The target is a Streptomyces NAD(P)-binding domain-containing protein.

Target sequence: MERIGIIGVGEIGRAVVEGLSDGVEEPPEIHLSPRGARTAAELAGRYPNVRARAGNQDVVDGSDVVIVAVRPQDRAEALDALLVGLGRPGRPS

Starting antibody Fv, numbered sequentially along each chain: VH: QVQLVESGGGVVQPGRSLRLSCAASGFTFAISSMHWVRQAPGKGLEWVAIIQFDGSKKYYADSVKGRFTISRDNSKNTLHLQMNSLRAEDTAIYYCARLPSLSNILIIFTKNYVWGQGTTVTVSS VL: QSVLTQPPSVSEAPRQRVTISCSGSSSFIGSNYINWYQQFPGKAPKLLIYYDRQRPSGVSDRFSGSKSGTSASLAISGLQSEDEAYYYCAAFDYSLNRYVFGGGTKLTVL

Structure prediction before any mutation:
């Protein structure tokens, strides 16, 4: 089962967590970024499969799928940063 | 392991319908945008349709728009293609696929991209 | 008009380097990431390169992608007979929300 990371936890990120977890027998492991820390802490307390992480790199490192909720104008920059972080050789597992 | 398995292909007459299915395993289907891609005998790849992870947006190639409907059932990890008013030019191997593609709403980056083995649709009189 | 153009065929000797081009308008190439697929006859396509130059796990570093101006390129170094296949460039067109494939290039190893 893929581990799921969410960067930029807001209304959309909450809906994704709830959709993957509510009424699900074996929900996936979900890692939340610290942005929106109140929302991240609330969801982590509500769902045993959900963990709030210290930083974005911790989310990326612990995940097989990364979801980034950003404004449309910020997408290209966010994707480029994500691709740089994921493409680095020699990163420990 | 990450896998996609298509089914539902067959031989049908023009004007008839077929429904293709695709069973997904080994990845989180419910957050994956999914595609159908076809390949006519001896020809290149032709994109057919995309459905966003939650089913909210669907887009089609002009050659199939109005005749084909893409759908998904996230509770069963299945993707479907309803093909109505079939024509001889729809004859192809049909692949379901998880392809590198980005939505306008969310960036969803995954490490596991995969194609199914394909299912063959033949439309002939 | 989101069109990706590839040469119908290329050939090169073993152990050499070959480049397969994928051309489009400068606005299309500049606005969209290019992916590359390998397909052997009778088999499903396989992803070789995604988002211009990222290589999936298990794909040899003999394969590399690049993009400049009006074109993207797939380079294959140390050419082997097993590389003989069809190669497709592709992109998700953000403006139309459609996936686009090039026409494909048959690689022959001499």
């Amino acid at each position: 089962m893929e581990r799921i990371g969410i960067i930029g936890v807001g209304e959309i990120g909450r809906a994704v967590v709830e959709g993957l977890s509510d009424g699900v027998e074996e929900p996936p492991e979900i890692h939340l970024s610290p942005r929106g820390a109140r929302t991240a802490a609330e969801l982590a307390g509500r769902y045993p499969n959900v963990r709030a992480r210290a930083g974005n790199q911790d989310v990326v490192d612990g995940s097989d799928v990364v979801i980034v909720a950003v404004r449309p104008q910020d997408r290209a920059e966010a994707l480029d940063a994500l691709l740089v972080g994921l493409g680095r050789p020699g990163r420990p597992s | 392991q990450v896998q996609l398995v298509e089914s539902g292909g067959g031989v049908v007459q023009p004007g008839r319908s077929l429904r293709l299915s695709c069973a997904a395993s080994g990845f989180t289907f419910a957050i994956s945008s999914m595609h159908w891609v076809r390949q006519a005998p001896g020809k290149g790849l032709e994109w057919v349709a995309i459905i966003q992870f939650d089913g909210s947006k669907k887009y089609y190639a002009d050659s199939v728009k109005g005749r084909f409907t893409i759908s998904r059932d996230n509770s069963k990890n299945t993707l479907h293609l309803q093909m109505n008013s079939l024509r001889a030019e729809d004859t192809a191997i049909y692949y379901c696929a998880r392809l590198p593609s980005l939505s306008n709403i969310l960036i969803i980056f995954t490490k596991n991209y995969v194609w199914g083995q394909g299912t063959t649709v033949t439309v002939s009189s | 008009q989101s069109v990706l153009t590839q040469p119908p065929s290329v050939s090169e000797a073993p152990r050499q380097r070959v480049t397969i081009s994928c051309s489009g308008s400068s606005s299309f190439i500049g606005s969209n990431y290019i992916n590359w697929y390998q397909q052997f006859p009778g088999k499903a396509p396989k992803l070789l390169i995604y988002y211009d130059r990222q290589r999936p796990s298990g794909v040899s570093d003999r394969f590399s992608g690049s993009k400049s101006g009006t074109s993207a390129s797939l380079a294959i170094s140390g050419l082997q007979s097993e590389d003989e296949a069809y190669y497709y460039c592709a992109a998700f067109d953000y403006s139309l929300n459609r996936y686009v494939f090039g026409g494909g290039t048959k690689l022959t190893v001499l």

Every structure and outcome here comes from computational prediction, with nothing measured in a lab.

The first mutant changes T to I at VH position 28, I to Y at VH 107 and Q to V at VL 54. The old residues touch the target at E2 and I4; at V68, R75 and L79; and faintly at L83 and G87, respectively. (Residues without VH or VL are the target's.) With these mutations in place, the binder is predicted to match the start, which remains the current lead. VH I28 adds M1 and P28 and VL V54 reaches L86, but losses elsewhere may offset this.

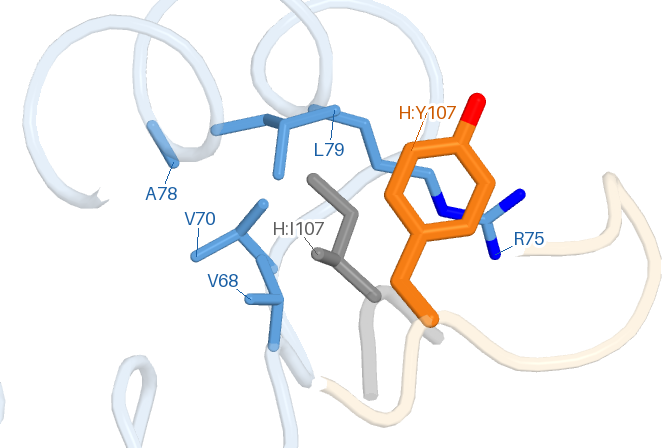
I to Y at VH 107 near V68, R75 and L79, with the old side chain gray, the new orange and the target blue. Dashes in these pictures mark polar contacts in a single prediction; the text goes by what most predictions agree on, which may be fewer bonds.

The next mutant pairs T to I at VH 28 with Y to L at VL 33, whose tyrosine touches L79 and L83 and hydrogen-bonds to D80. The pair is expected to leave affinity about the same. VH I28 again broadens its contacts while VL L33 keeps only L79, possibly an even trade.

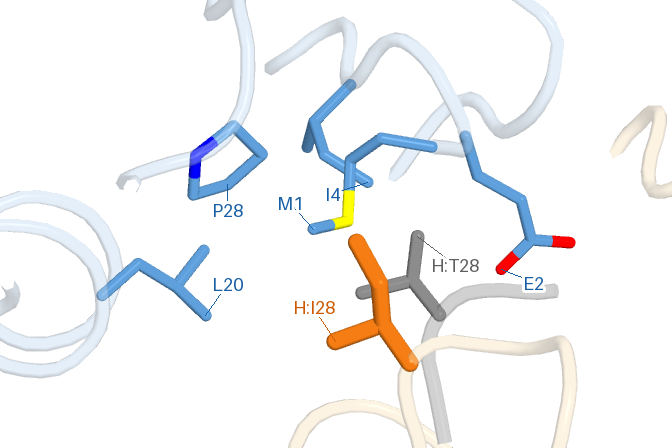
T to I at VH 28 near M1, E2, I4 and P28.

Three VH mutations follow: I to Y at 31, L to N at 102 and I to T at 107. VH I31 sits against I4, L20, V65 and I67, and the other two share L79. The predicted effect on binding is unfavorable. No reliable pose emerges, so lost hydrophobic packing is only a guess.

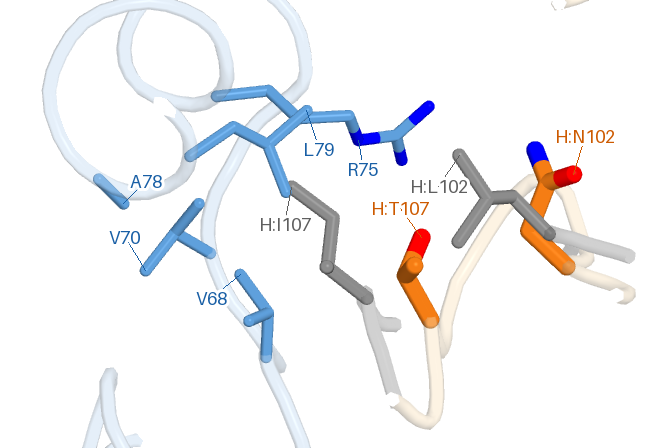
I to T at VH 107 and L to N at VH 102 near V68, R75 and L79.

Another VH mutant takes A to R at 30, I to Y at 107 and F to I at 109. The alanine has no steady partner, while the phenylalanine touches L82, L83 and L86. Following these mutations, the complex shows improved predicted binding, and this becomes the current lead. VH R30 hydrogen-bonds to L20's backbone, VH Y107 preserves its predecessor's contacts, and VH I109 settles against L79 and L82, keeping a backbone bond to V66. A better fit among the leucines is plausible, though no mutation is isolated.

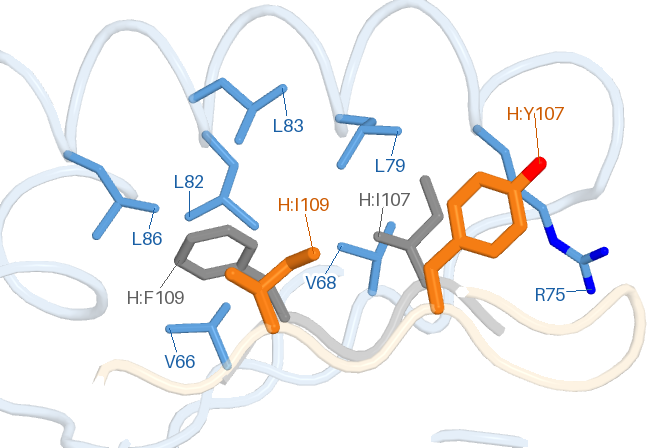
I to Y at VH 107 and F to I at VH 109 near V66, V68, L79 and L82.

Next come I to V at VH 31, L to Y at VH 106 and Y to R at VL 33. The isoleucine touches I4 and V65, the leucine I67 and A69, and the tyrosine L79, D80 and L83. In the prediction, these seem to hurt binding. VL R33 forms a salt bridge with D80, but VH V31 moves to I67 and VH Y106 to I12, perhaps giving up better packing.

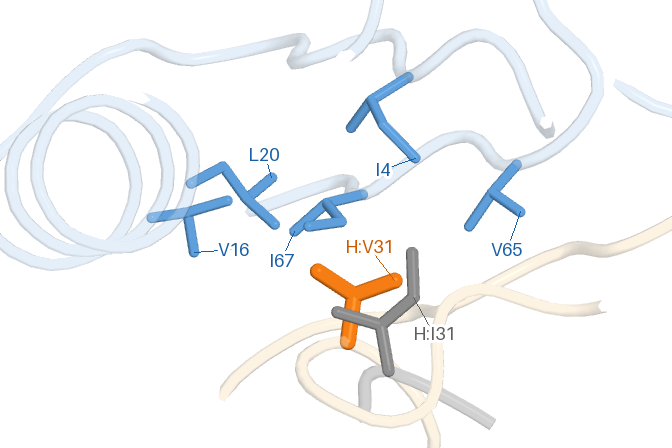
I to V at VH 31 near I4, V65 and I67.

Now take T to W at VH 28, Y to R at VH 107 and Y to W at VL 50. The threonine meets E2 and I4, VH Y107 covers V68, R75 and L79, and the framework's VL Y50 grazes L86. The modelled complex is likely much looser than with the current lead. Both tryptophans make contacts, but VH R107 loses L79 and sits beside the positive R75, suggesting repulsion.

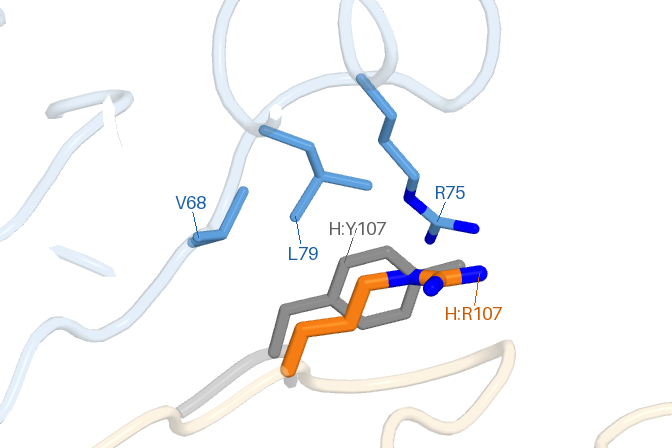
Y to R at VH 107 near V68, R75 and L79.

A related mutant combines T to I at VH 28, Y to T at VH 107 and Y to E at VL 33, replacing two tyrosines that rest on L79. With these in place, the binder is predicted to fall far below the current lead. Its pose is uncertain, but losing both rings and putting an acid near D80 could be costly.

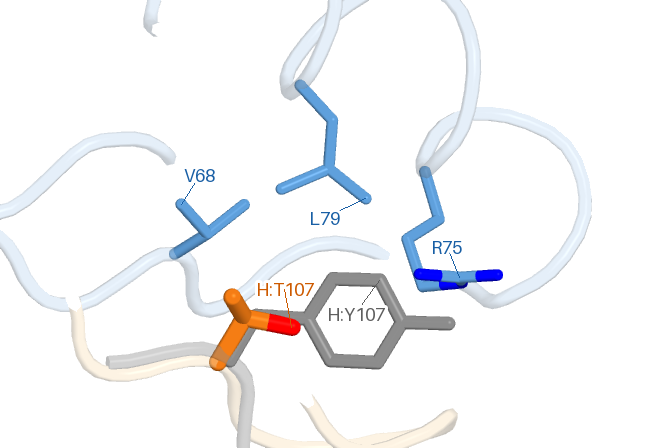
Y to T at VH 107 near V68, R75 and L79.

The next set is I to L at VH 108, I to W at VH 109 and Q to I at VL 54. The originals contact I67; V66, L79 and L82; and L83's backbone, respectively. The set is expected to lower affinity. VH L108 adds V65 and VL I54 leans on L83, but VH W109 trades L79 and L82 for L86, perhaps fitting that hydrophobic surface less well.

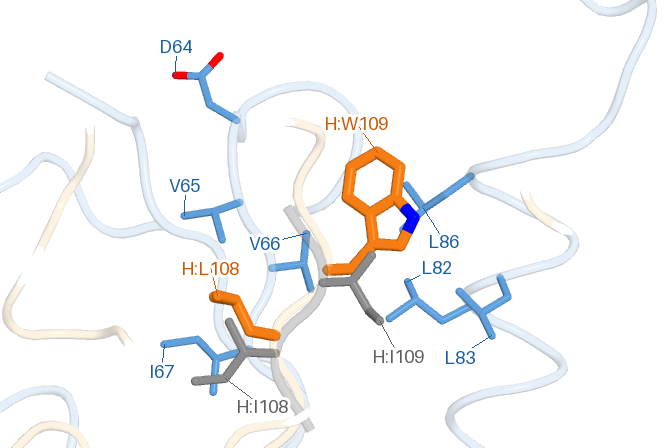
I to W at VH 109 and I to L at VH 108 near V65, I67, L82 and L86.

Two VH mutations, I to A at 31 and I to R at 109, replace side chains lying against I4 and V65 and against L79 and L82. The computed verdict on binding is strongly unfavorable. The pose shifts, with VH A31 keeping only I4 and VH R109 turning to V60 and D61. A charge probably suits the leucine patch poorly.

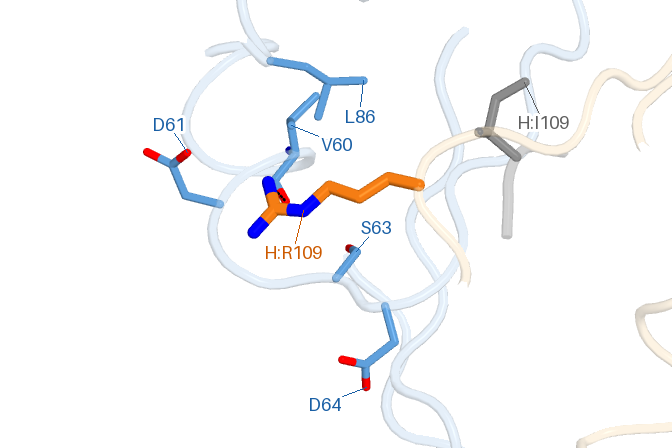
I to R at VH 109 near V60 and D61, with the old binder overlaid on the new pose.

Another mutant carries I to Y at VH 31, L to W at VH 102 and Y to I at VL 33. The isoleucine contacts I4 and V65, the leucine skims L79, and the tyrosine bonds to D80. Following these mutations, predicted binding is severely impaired. Crowding by the new rings is possible, but there is no dependable pose to check.

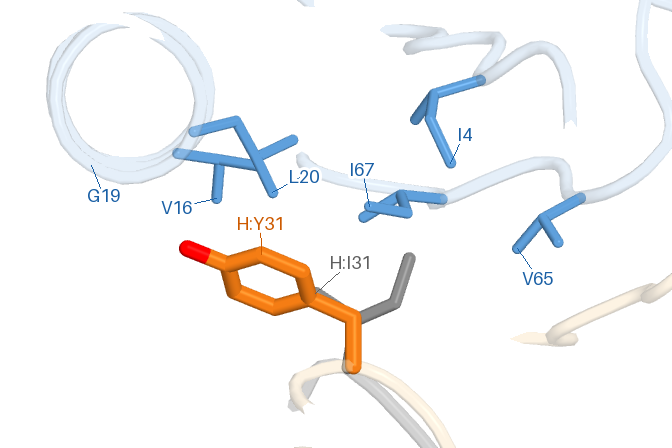
I to Y at VH 31 near I4, L20 and V65, with the mutant overlaid on the earlier design's pose.

Next are I to L at VH 105, N to H at VH 112 and Y to G at VL 50. The isoleucine's backbone bonds to R75, the asparagine brushes E2 and D64, and the tyrosine brushes L86. As modelled, the trio seems to hurt binding. VH H112 engages E2 and D64, but the R75 bond disappears and VL Y33 leaves L79, which may outweigh the gain.

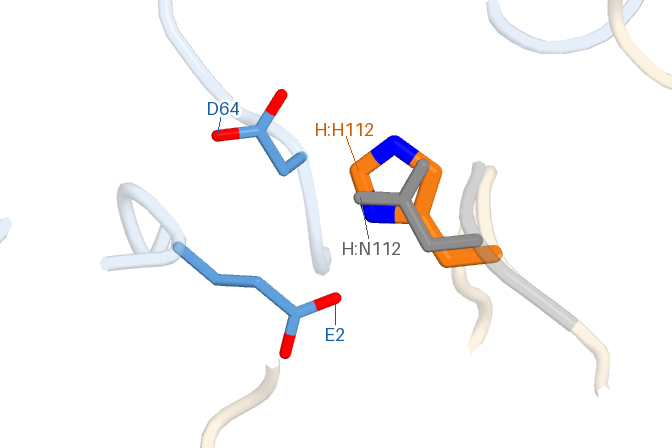
N to H at VH 112 near E2 and D64.

T to I at VH 28 and Q to V at VL 54 return, now with I to G at VH 105. The outgoing residues hydrogen-bond to E2, L83 and R75, respectively. The modelled complex is likely much tighter, making this the current lead. VH I28 spans M1, E2, I4 and P28, VL V54 covers L83 and L86, and VH T110 and VH N112 gain bonds to E2. VH G105 has no steady contact but may let its loop relax. The other two mutations appeared in a neutral mutant on a different background, so the credit stays unresolved.

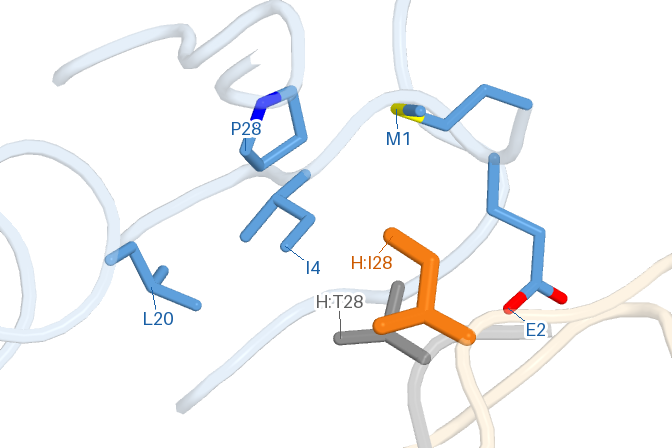
T to I at VH 28 beside M1, E2, I4 and P28.

The following VH mutant has G to L at 26, F to M at 27 and T to D at 110. The glycine grazes E2, the phenylalanine rests on it, and the threonine bonds to E2 and D64's backbone. With these in place, the binder is predicted to underperform the current lead by a wide margin. VH L26 finds no steady partner, VH M27 hardly reaches E2, and VH D110 swaps its bonds for contact with V65. The two target acids may repel the aspartate.

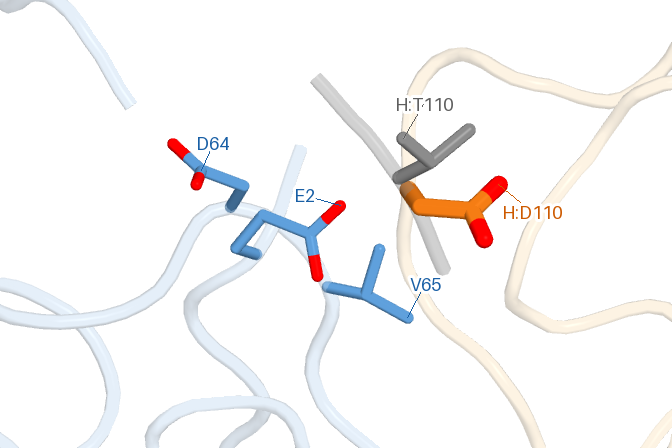
T to D at VH 110 near E2, D64 and V65.

Within VH CDR3, Y to L at 107, I to K at 108 and T to I at 110 replace partners of L79, I67 and E2, respectively. They are expected to reduce affinity. VH L107 loses L79, VH K108 brings a charge to the nonpolar I67, and VH I110 touches V65 without the old hydrogen bonds. Any of these could contribute.

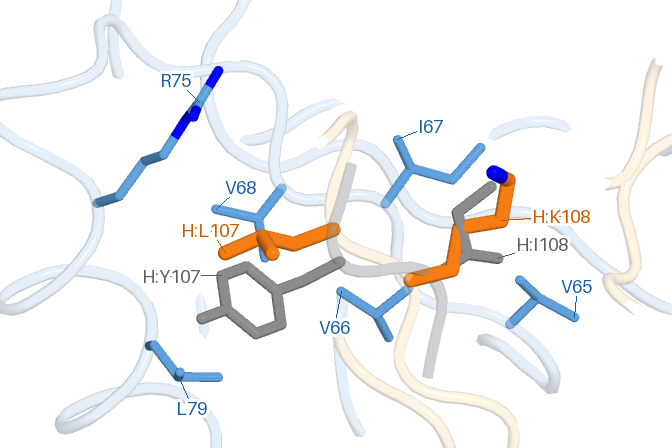
Y to L at VH 107 and I to K at VH 108 near I67, V68 and L79.

The same VH residues, with the same partners, next go from Y to R at 107, I to V at 108 and T to D at 110. The predicted effect on binding is strongly unfavorable. No trustworthy pose explains it, though both suspected charge clashes could recur.

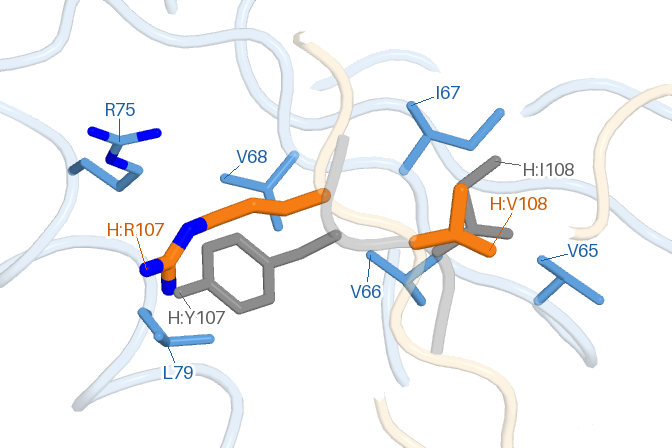
Y to R at VH 107 and I to V at VH 108 near I67, R75 and L79.

Another mutant makes S to T at VH 101, which has no steady contact, and T to S at VH 110, which bonds to E2 and D64. Following this swap, the complex shows improved predicted binding, and the mutant becomes the current lead. VH T101 still lacks a partner and VH S110 only brushes E2, D64 and V65, so their own contacts don't explain the gain. The loop may sit better, since VH G105 now bonds to R75 and VH L106 meets I67 and A69.

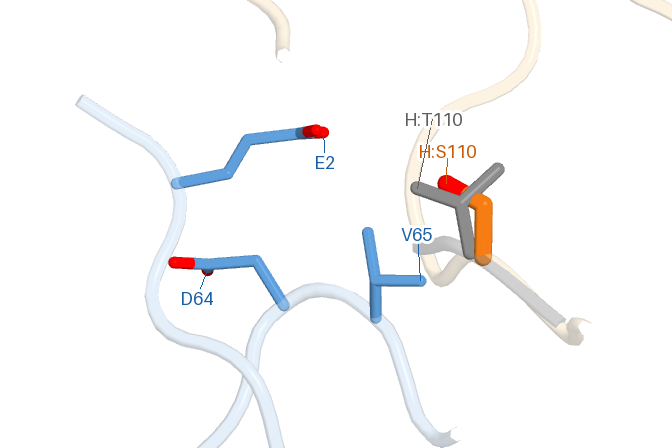
T to S at VH 110 near E2, D64 and V65.

That mutant is the best overall, predicted to bind far better than the start. It carries I28, R30, T101, G105, Y107, I109 and S110 in VH, plus V54 in VL.

Final sequence: VH: QVQLVESGGGVVQPGRSLRLSCAASGFIFRISSMHWVRQAPGKGLEWVAIIQFDGSKKYYADSVKGRFTISRDNSKNTLHLQMNSLRAEDTAIYYCARLPTLSNGLYIISKNYVWGQGTTVTVSS VL: QSVLTQPPSVSEAPRQRVTISCSGSSSFIGSNYINWYQQFPGKAPKLLIYYDRVRPSGVSDRFSGSKSGTSASLAISGLQSEDEAYYYCAAFDYSLNRYVFGGGTKLTVL

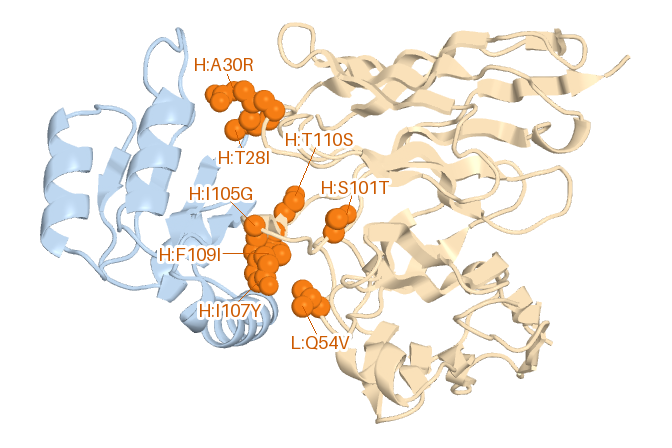
The final complex, with the target pale blue, the binder pale orange and mutated side chains as orange spheres.

For this target, the predictions favor backbone hydrogen bonds from VH 107, 109 and 111 to V68, V66 and D64, surrounded by hydrophobic packing. That means leucine at VH 106 and isoleucine at VH 108 against I67, tyrosine at VH 107 over R75 and L79, and isoleucine at VH 109 against L79 and L82. VL Y33, VL Y51 and VL V54 cover the helical leucines, isoleucines at VH 28 and 31 meet I4, and VH F27 and a salt bridge from VH R98 hold E2. Small residues at VH 105 and 110 accompany the best results.

The predictions argue against arginine at VH 107 or 109, aspartate at VH 110, and replacing VH I31. Because every mutant combines mutations, each of these single-position preferences remains an inference.